Engineer: The target is a cyclic diguanosine monophosphate-binding protein from a Gammaproteobacteria bacterium. Its site is mainly a helical stretch and the loop that follows, and our binder is an antibody Fv.

Target: MPDPANDRRRFHRIATDKPVTVSSNGEQHTGVVLDVSLRGMLFTANDGWLPAPGTAIEARIAIDGDVHGINMSGTVAHVEQDNIGLLCTSIDVDSATTLKRMVELNLGDHALLERDLIELVHD

Starting design: VH: EVQLVESGGVVVQPGGSLRLSCAASGFSISNSFMSWVRQAPGKGLEWVSLISSNGGNTYYADSVKGRFTISRDNSKNSLYLQMSSLRAEDTALYYCASDIYKTDYYYYYGMDVWGKGTTVTVSS VL: DIQMTQSPSSLSASVGDRVTITCQASQVILKFLNWYQQKPGKAPKLLIYDANKLLTGVPSRFSGSGSGTDFTFTISSLQPEDIATYYCQQDLSSKYTFGPGTKVDIK

Modelled complex:
Amino acid sequence: MPDPANDRRRFHRIATDKPVTVSSNGEQHTGVVLDVSLRGMLFTANDGWLPAPGTAIEARIAIDGDVHGINMSGTVAHVEQDNIGLLCTSIDVDSATTLKRMVELNLGDHALLERDLIELVHD
Amino acid sequence: EVQLVESGGVVVQPGGSLRLSCAASGFSISNSFMSWVRQAPGKGLEWVSLISSNGGNTYYADSVKGRFTISRDNSKNSLYLQMSSLRAEDTALYYCASDIYKTDYYYYYGMDVWGKGTTVTVSS
Amino acid sequence: DIQMTQSPSSLSASVGDRVTITCQASQVILKFLNWYQQKPGKAPKLLIYDANKLLTGVPSRFSGSGSGTDFTFTISSLQPEDIATYYCQQDLSSKYTFGPGTKVDIK
């Protein structure tokens, strides 16, 4: 098992304010991303939606007016006040490419863990 | 006009040393990853080295690792390649190349700015 | 290191023909695959990044597709100015690698 302190720092989170649309049980909610990483995202719902932990979510983060986007599937890991934490369980290959580019540009380096990214990609 | 200009290519003996320079104009390299790519006469492209935007990380092809050192000076808008222990197979046209970032939402586009190259010939 | 291969090594086609070049990576590279054009005596020019995204100003007759290990570059209607060598290149790894190139000529 990874070192807990080291594990949290290996998945660099990027602060952002991009729009997100999440789907759960056939219902859609819009919101704002607070940060994103390979492991998931933190967001708020505009309508005050607060899901239970373990709830399955399909999310799309809109980039460049939704010209580019990140589609992410996962489960709610935690809800703290209005902040909803999604744990990513799968990501499509276009979204993984876009996310790696975002992380690299924010870090100014090729610092992304290629093996971890490949293991998350389905399709 | 966005431009990269390489210089320093000469004829040199095997085992010799040489430093290549690449000067950028029309853009700042401080936000760009920078690479050296070479092409031996009549052959394909071979990536040589990459340096991160702040210079903190460097990467090399196995064929040159331990013999070549990439560096940058962002205040001079310049990239360098220090070559040592030169071999005949290092004979090539050496290109400087840049991945240019957009400021609002960064994508780098692979190597989209290239110089015209500088020729290194290693011969006895 | 990620090894890249291309097929064919060369081809001749007529003006207006559809041209297809394939590129294969030795391991999964997702969509971190770029295509370059190099005309004789010139520096390479980036045409396509992230497997299928056309750089601004590149003619729409050029396209790319694929993900994982298998990638395709297509010229939908070959023009005389498309005489060049075409290279694929992966940038998933910090150690970039190029394919060996495909020389395209007009017969």

Analyst: Every structure and every shift in binding here is computed, not measured. Numbering is sequential along each chain, and residues without a heavy-chain or light-chain label are the target's.

Engineer: I'm thinking about light-chain L30T/K31S/F32Q. The leucine lies against Val93, Leu117, Ile118 and Val121, the lysine pairs with Asp94, and the phenylalanine covers Thr97, Lys100 and Arg101. Worth it?

Analyst: Probably not; binding is predicted to fall sharply, with no reliable pose. Losing hydrophobic packing and a salt bridge together may be responsible.

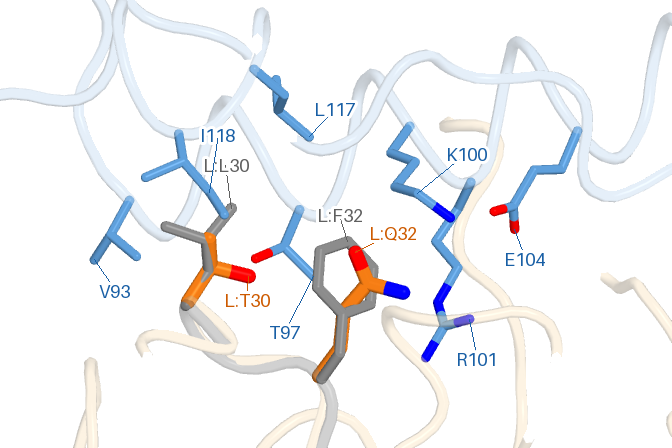
Light-chain L30T/F32Q is overlaid on the earlier pose near Val93 and Lys100, with old side chains gray, new ones orange and target residues blue. Here and below, any dashes link polar atoms that lie close in one sampled model; the text follows the consensus of the predictions, so the two can differ.

Engineer: Does heavy-chain F33E/S53A/Y107E do anything to binding? The phenylalanine rests on Gly108, Asp109 and His110, the serine's backbone hydrogen-bonds to Gly108, and the tyrosine meets His68, Thr98 and Arg101.

Analyst: Yes, it greatly weakens predicted binding, leaving the placement uncertain. Two rings become acids, one of which Asp109 may repel.

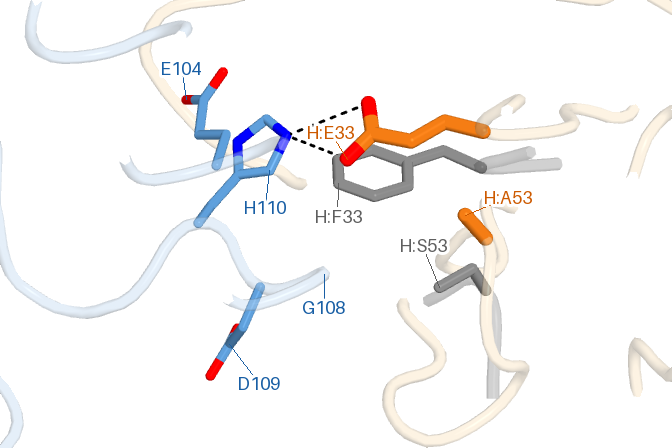
Heavy-chain F33E/S53A is shown with Gly108, Asp109 and His110.

Engineer: Heavy-chain N57G removes a side chain that hydrogen-bonds to Asp109. Does it bind less or more avidly?

Analyst: More avidly, by prediction, and it becomes the current lead. The glycine reaches Asp109 through its backbone, and heavy-chain Asn54 gains hydrogen bonds to the Leu107 and Gly108 backbones, although contacts with Glu104 and Ile118 are lost elsewhere. Glycine's flexibility may let this CDR-H2 loop settle better.

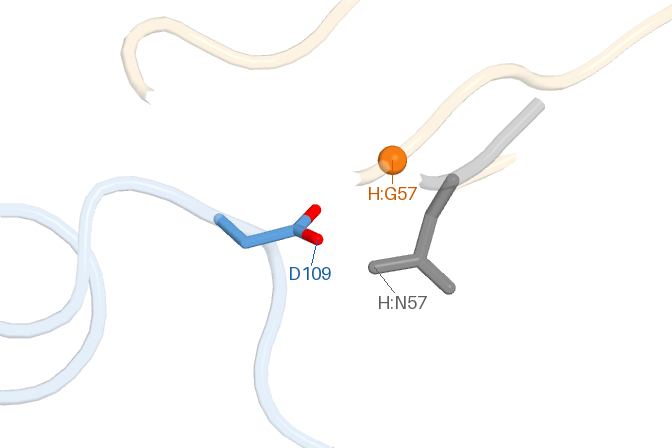
Heavy-chain N57G is shown with Asp109.

Engineer: State how heavy-chain F33D with light-chain F32Y/K53Q alters the interaction. The rings cover the Asp109 loop and Lys100 helix respectively, and the lysine hydrogen-bonds to His68.

Analyst: The modelled interaction is greatly diminished, with no dependable pose. An acid facing Asp109 is again a suspect, but it isn't isolated.

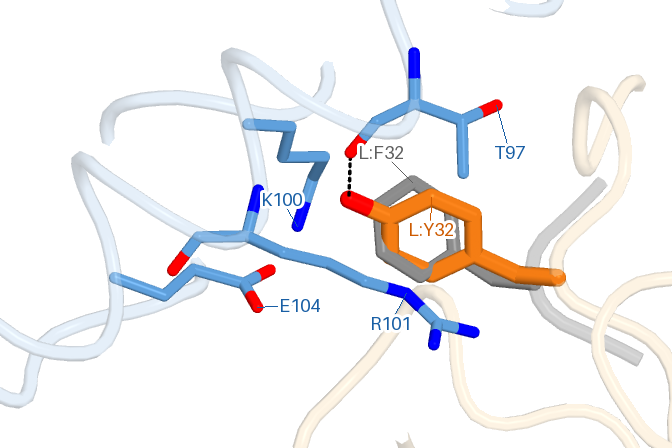
Light-chain F32Y is shown with Thr97, Lys100 and Arg101.

Engineer: Is heavy-chain Y101K with light-chain L30D/L92T less sticky? The tyrosine touches Leu105, the first leucine Val93, Leu113 and Val121, and the second Lys100 and Leu113.

Analyst: Yes, it's predicted to be far less sticky, and cannot be placed reliably. Charges probably suit these greasy surfaces poorly.

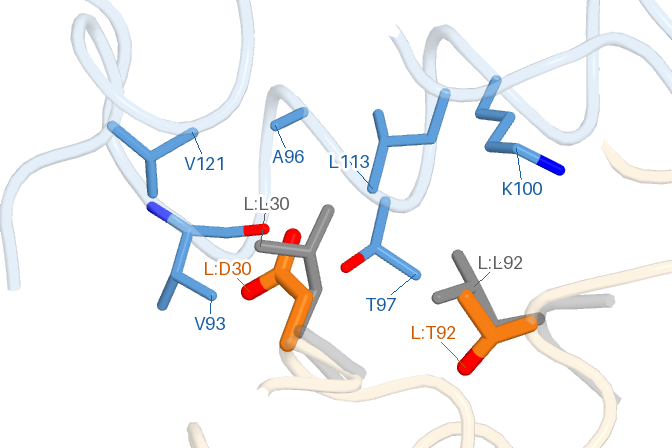
Light-chain L30D/L92T is overlaid on the earlier pose near Val93, Lys100 and Leu113.

Engineer: Report the expected outcome of heavy-chain Y59K/Y106N/Y108M. In order, these tyrosines hydrogen-bond to Asp109, touch His68, and hydrogen-bond to Arg101 while resting on Leu105.

Analyst: Likely severely impaired relative to the current lead. With three rings gone and no trustworthy pose, this step cannot assign blame.

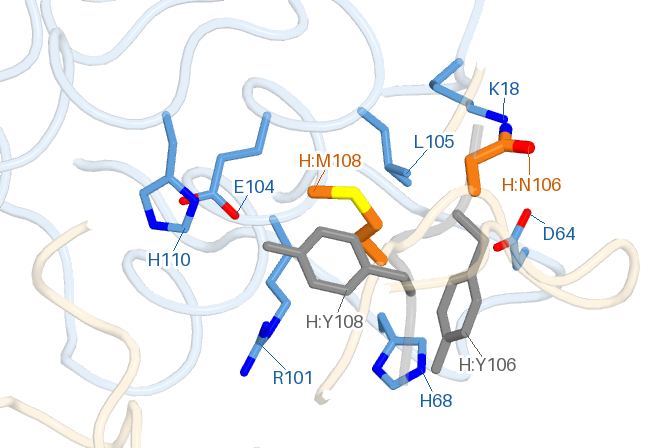
Heavy-chain Y106N/Y108M is shown with His68, Arg101 and Leu105.

Engineer: Heavy-chain S52N enlarges a serine that sits against Asp109. Worth it?

Analyst: Probably not; predicted binding drops steeply and no clear pose emerges. Both side chains are polar, so space may be the limit.

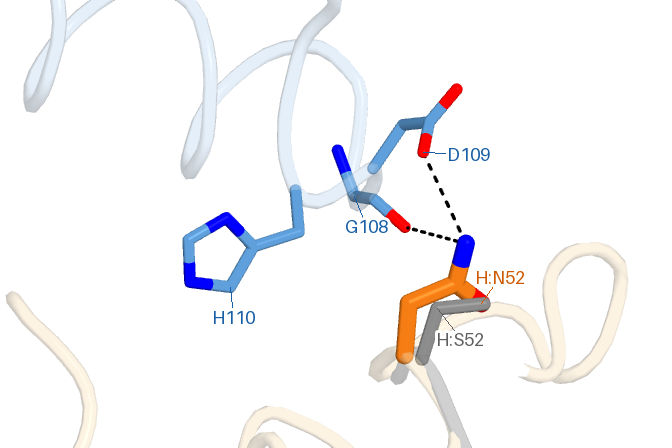
Heavy-chain S52N is shown with Gly108, Asp109 and His110.

Engineer: Does heavy-chain S53P/G57N with light-chain F32L affect binding? The serine hydrogen-bonds to Gly108, the glycine to Asp109, and the ring lies on the Lys100 helix.

Analyst: Yes, computed binding is much weaker, with the pose unresolved. This undoes the helpful glycine, and proline, lacking a hydroxyl and a backbone NH, could disrupt the Gly108 bonds.

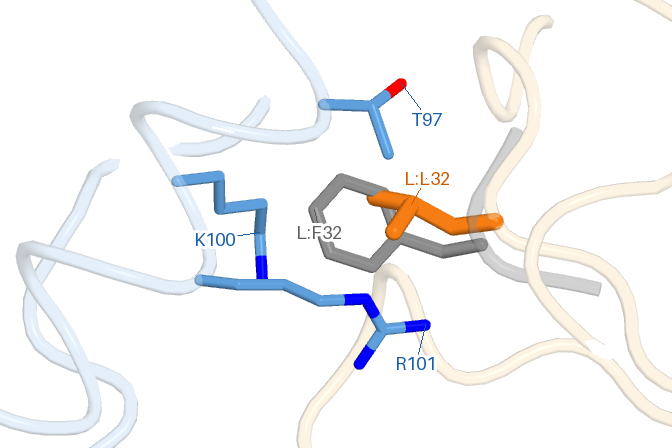
Light-chain F32L is shown with Thr97, Lys100 and Arg101.

Engineer: Does heavy-chain S52N/Y105E with light-chain S94Y bind less or more avidly? The serines touch Asp109 and His110 respectively; the tyrosine has no consistent partner.

Analyst: Far less avidly, by prediction, with no settled pose. Heavy-chain S52N alone was enough for that, so the other changes can't be judged.

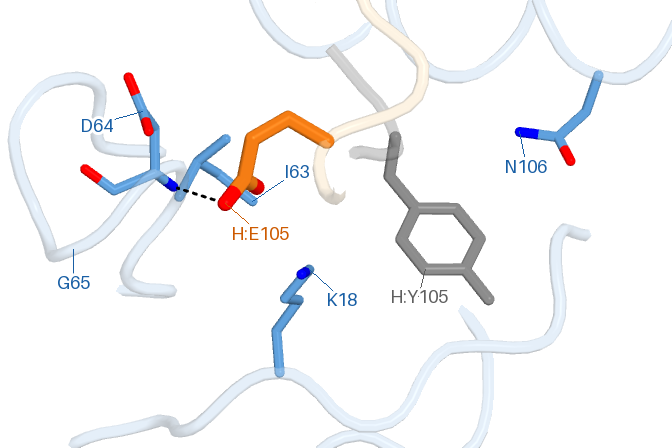
Heavy-chain Y105E is shown with Ile63 and Asp64.

Engineer: How does heavy-chain S52T/S53E with light-chain K53Y alter the interaction? The old residues meet Asp109, Gly108 and His68 respectively.

Analyst: It's greatly diminished in the model, and the placement is unreliable. Crowding or added negative charge near Asp109 could contribute.

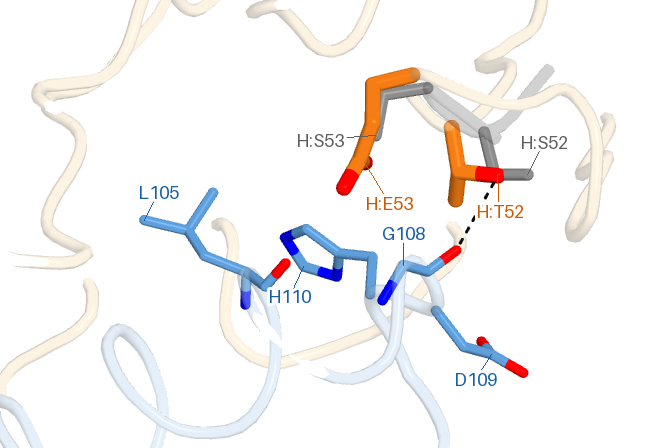
Heavy-chain S52T/S53E is shown with Gly108 and Asp109.

Engineer: Is heavy-chain Y107W less sticky? The tyrosine hydrogen-bonds to His68 and touches Thr98, Arg101 and Leu105.

Analyst: No, it's predicted to be about equally sticky, so the current lead stays. Tryptophan keeps Leu105 and hydrogen-bonds to Asp64, perhaps offsetting the lost contacts.

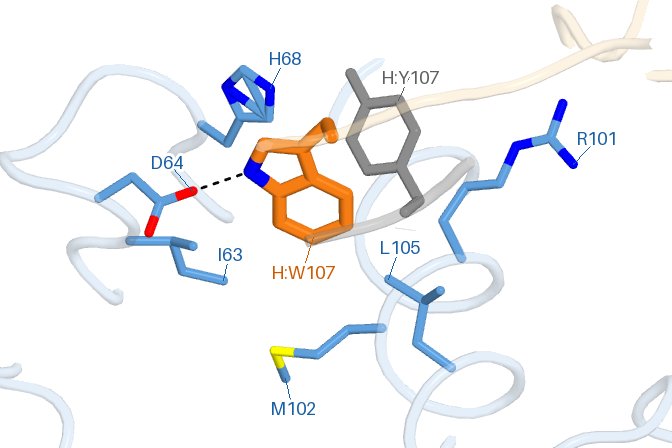
Heavy-chain Y107W is shown near Asp64, His68 and Leu105, with the old binder overlaid on the new pose.

Engineer: Report the expected outcome of light-chain V28G, where the valine only grazes Ile118.

Analyst: Likely impaired. Glycine grazes Ile118 too, so the local contact doesn't explain it. Elsewhere a Glu104 hydrogen bond returns while contacts with Val93, Thr97 and Gly108 are lost, suggesting an indirect shift.

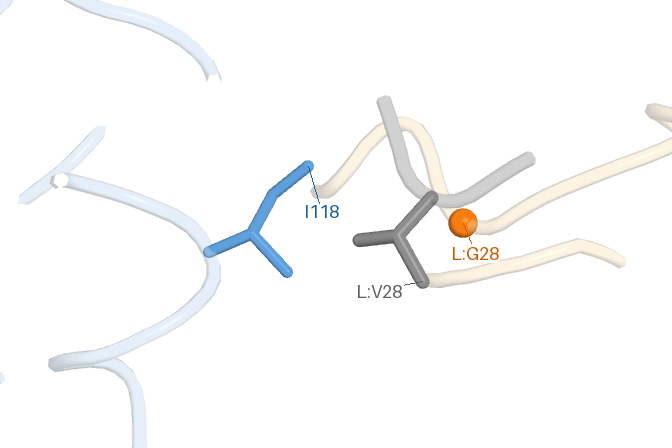
Light-chain V28G is shown with Ile118.

Engineer: Consider heavy-chain S52E with light-chain L92F/S93G. The first serine touches Asp109, the leucine Lys100 and Leu113, and the second serine just brushes His110. Worth it?

Analyst: Probably not; a large fall is predicted. The phenylalanine meets Lys100, Glu114 and Ile118, and both glutamate and glycine hydrogen-bond to His110. But the glutamate sits near Asp109's like charge, and heavy-chain Ser53 and Asn54 lose bonds to Gly108, which plausibly outweighs those gains.

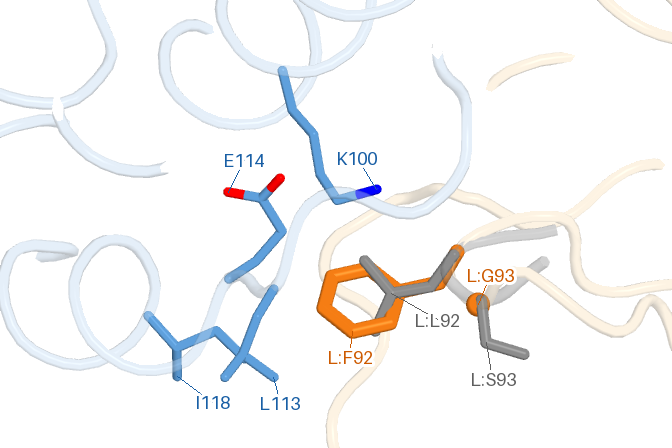
Light-chain L92F/S93G is shown with Lys100, Glu114 and Ile118.

Engineer: Does heavy-chain N54H do anything? The asparagine hydrogen-bonds to the Leu107 and Gly108 backbones.

Analyst: Yes, it weakens predicted binding. Histidine hardly contacts Gly108; its bulkier ring probably cannot reproduce the amide's bonding geometry.

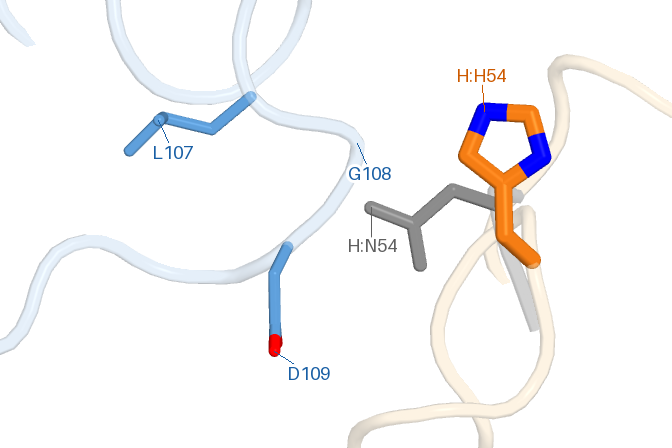
Heavy-chain N54H is shown with Leu107 and Gly108.

Engineer: Heavy-chain Y59K, now alone, replaces the tyrosine bonded to Asp109. Less avid or more?

Analyst: Much less avid in the prediction, with no convincing pose. Lysine could in principle pair with aspartate, so the ring's shape and hydroxyl seem to matter more than opposite charge.

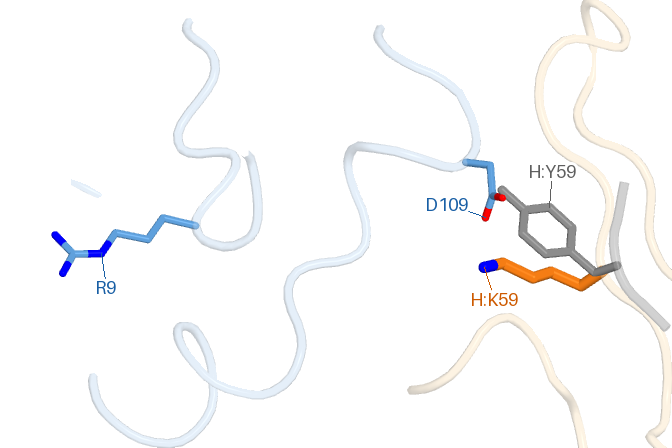
Heavy-chain Y59K is shown with Arg9 and Asp109.

Engineer: State how heavy-chain Y107F with light-chain D50E/L92F alters the interaction. The tyrosine meets His68, Thr98, Arg101 and Leu105, the aspartate forms a salt bridge with Arg101, and the leucine touches Lys100 and Leu113.

Analyst: The predicted interaction is enhanced, making this the current lead. Heavy-chain Phe107 rests on Arg101, light-chain Glu50 touches Thr97 without the salt bridge, and light-chain Phe92 keeps the leucine's partners. The contacts don't readily explain the gain, and no single change can take credit.

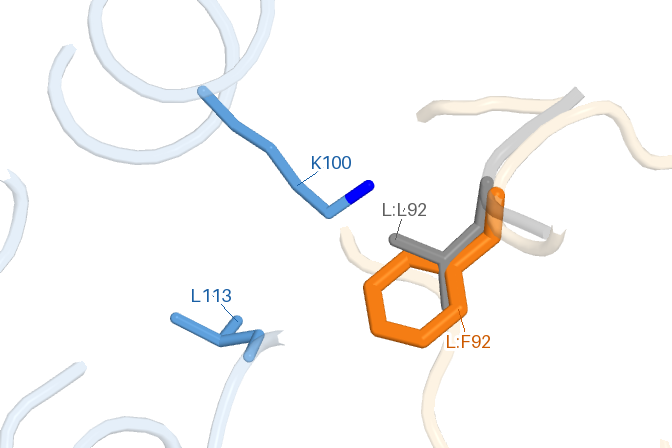
Light-chain L92F is shown with Lys100 and Leu113.

Engineer: Which design comes out best overall?

Analyst: The one carrying heavy-chain N57G/Y107F and light-chain D50E/L92F. It's predicted to bind far better than the start, with moderate confidence in its interface.

Its sequence: VH: EVQLVESGGVVVQPGGSLRLSCAASGFSISNSFMSWVRQAPGKGLEWVSLISSNGGGTYYADSVKGRFTISRDNSKNSLYLQMSSLRAEDTALYYCASDIYKTDYYFYYGMDVWGKGTTVTVSS VL: DIQMTQSPSSLSASVGDRVTITCQASQVILKFLNWYQQKPGKAPKLLIYEANKLLTGVPSRFSGSGSGTDFTFTISSLQPEDIATYYCQQDFSSKYTFGPGTKVDIK

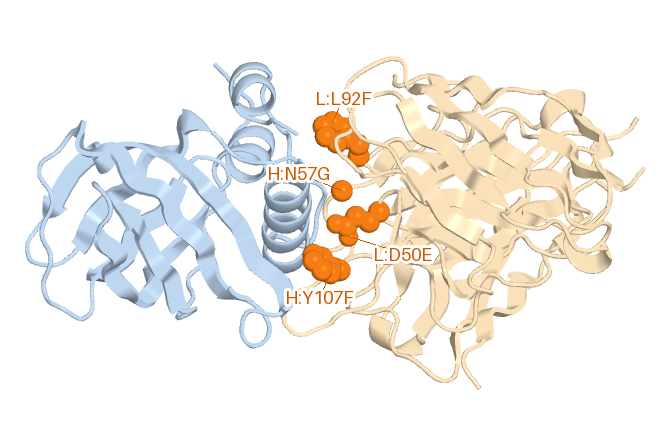
The whole final complex shows the target pale blue, the binder pale orange and the changed side chains as orange spheres.

Engineer: So what does this target want from a binder?

Analyst: Along the loop from Gly108 to His110, the predictions favor compact hydrogen-bonding residues, heavy-chain Ser52, Ser53 and Asn54, supported by flexible heavy-chain Gly57 and the rings of heavy-chain Phe33 and Tyr59.

On the helix, they favor hydrophobic cover from light-chain Leu30, Phe32 and Phe92 and heavy-chain Phe107 and Tyr108. Light-chain Lys31 pairs with Asp94, and light-chain Asp91 with Arg101. That evidence is looser, coming mostly from contacts and combined changes, and heavy-chain position 107 accepts several aromatics.

They disfavor acids near Asp109, charges on the Val93 patch, enlarging heavy-chain Ser52 or Asn54, lysine at heavy-chain position 59 and glycine at light-chain position 28.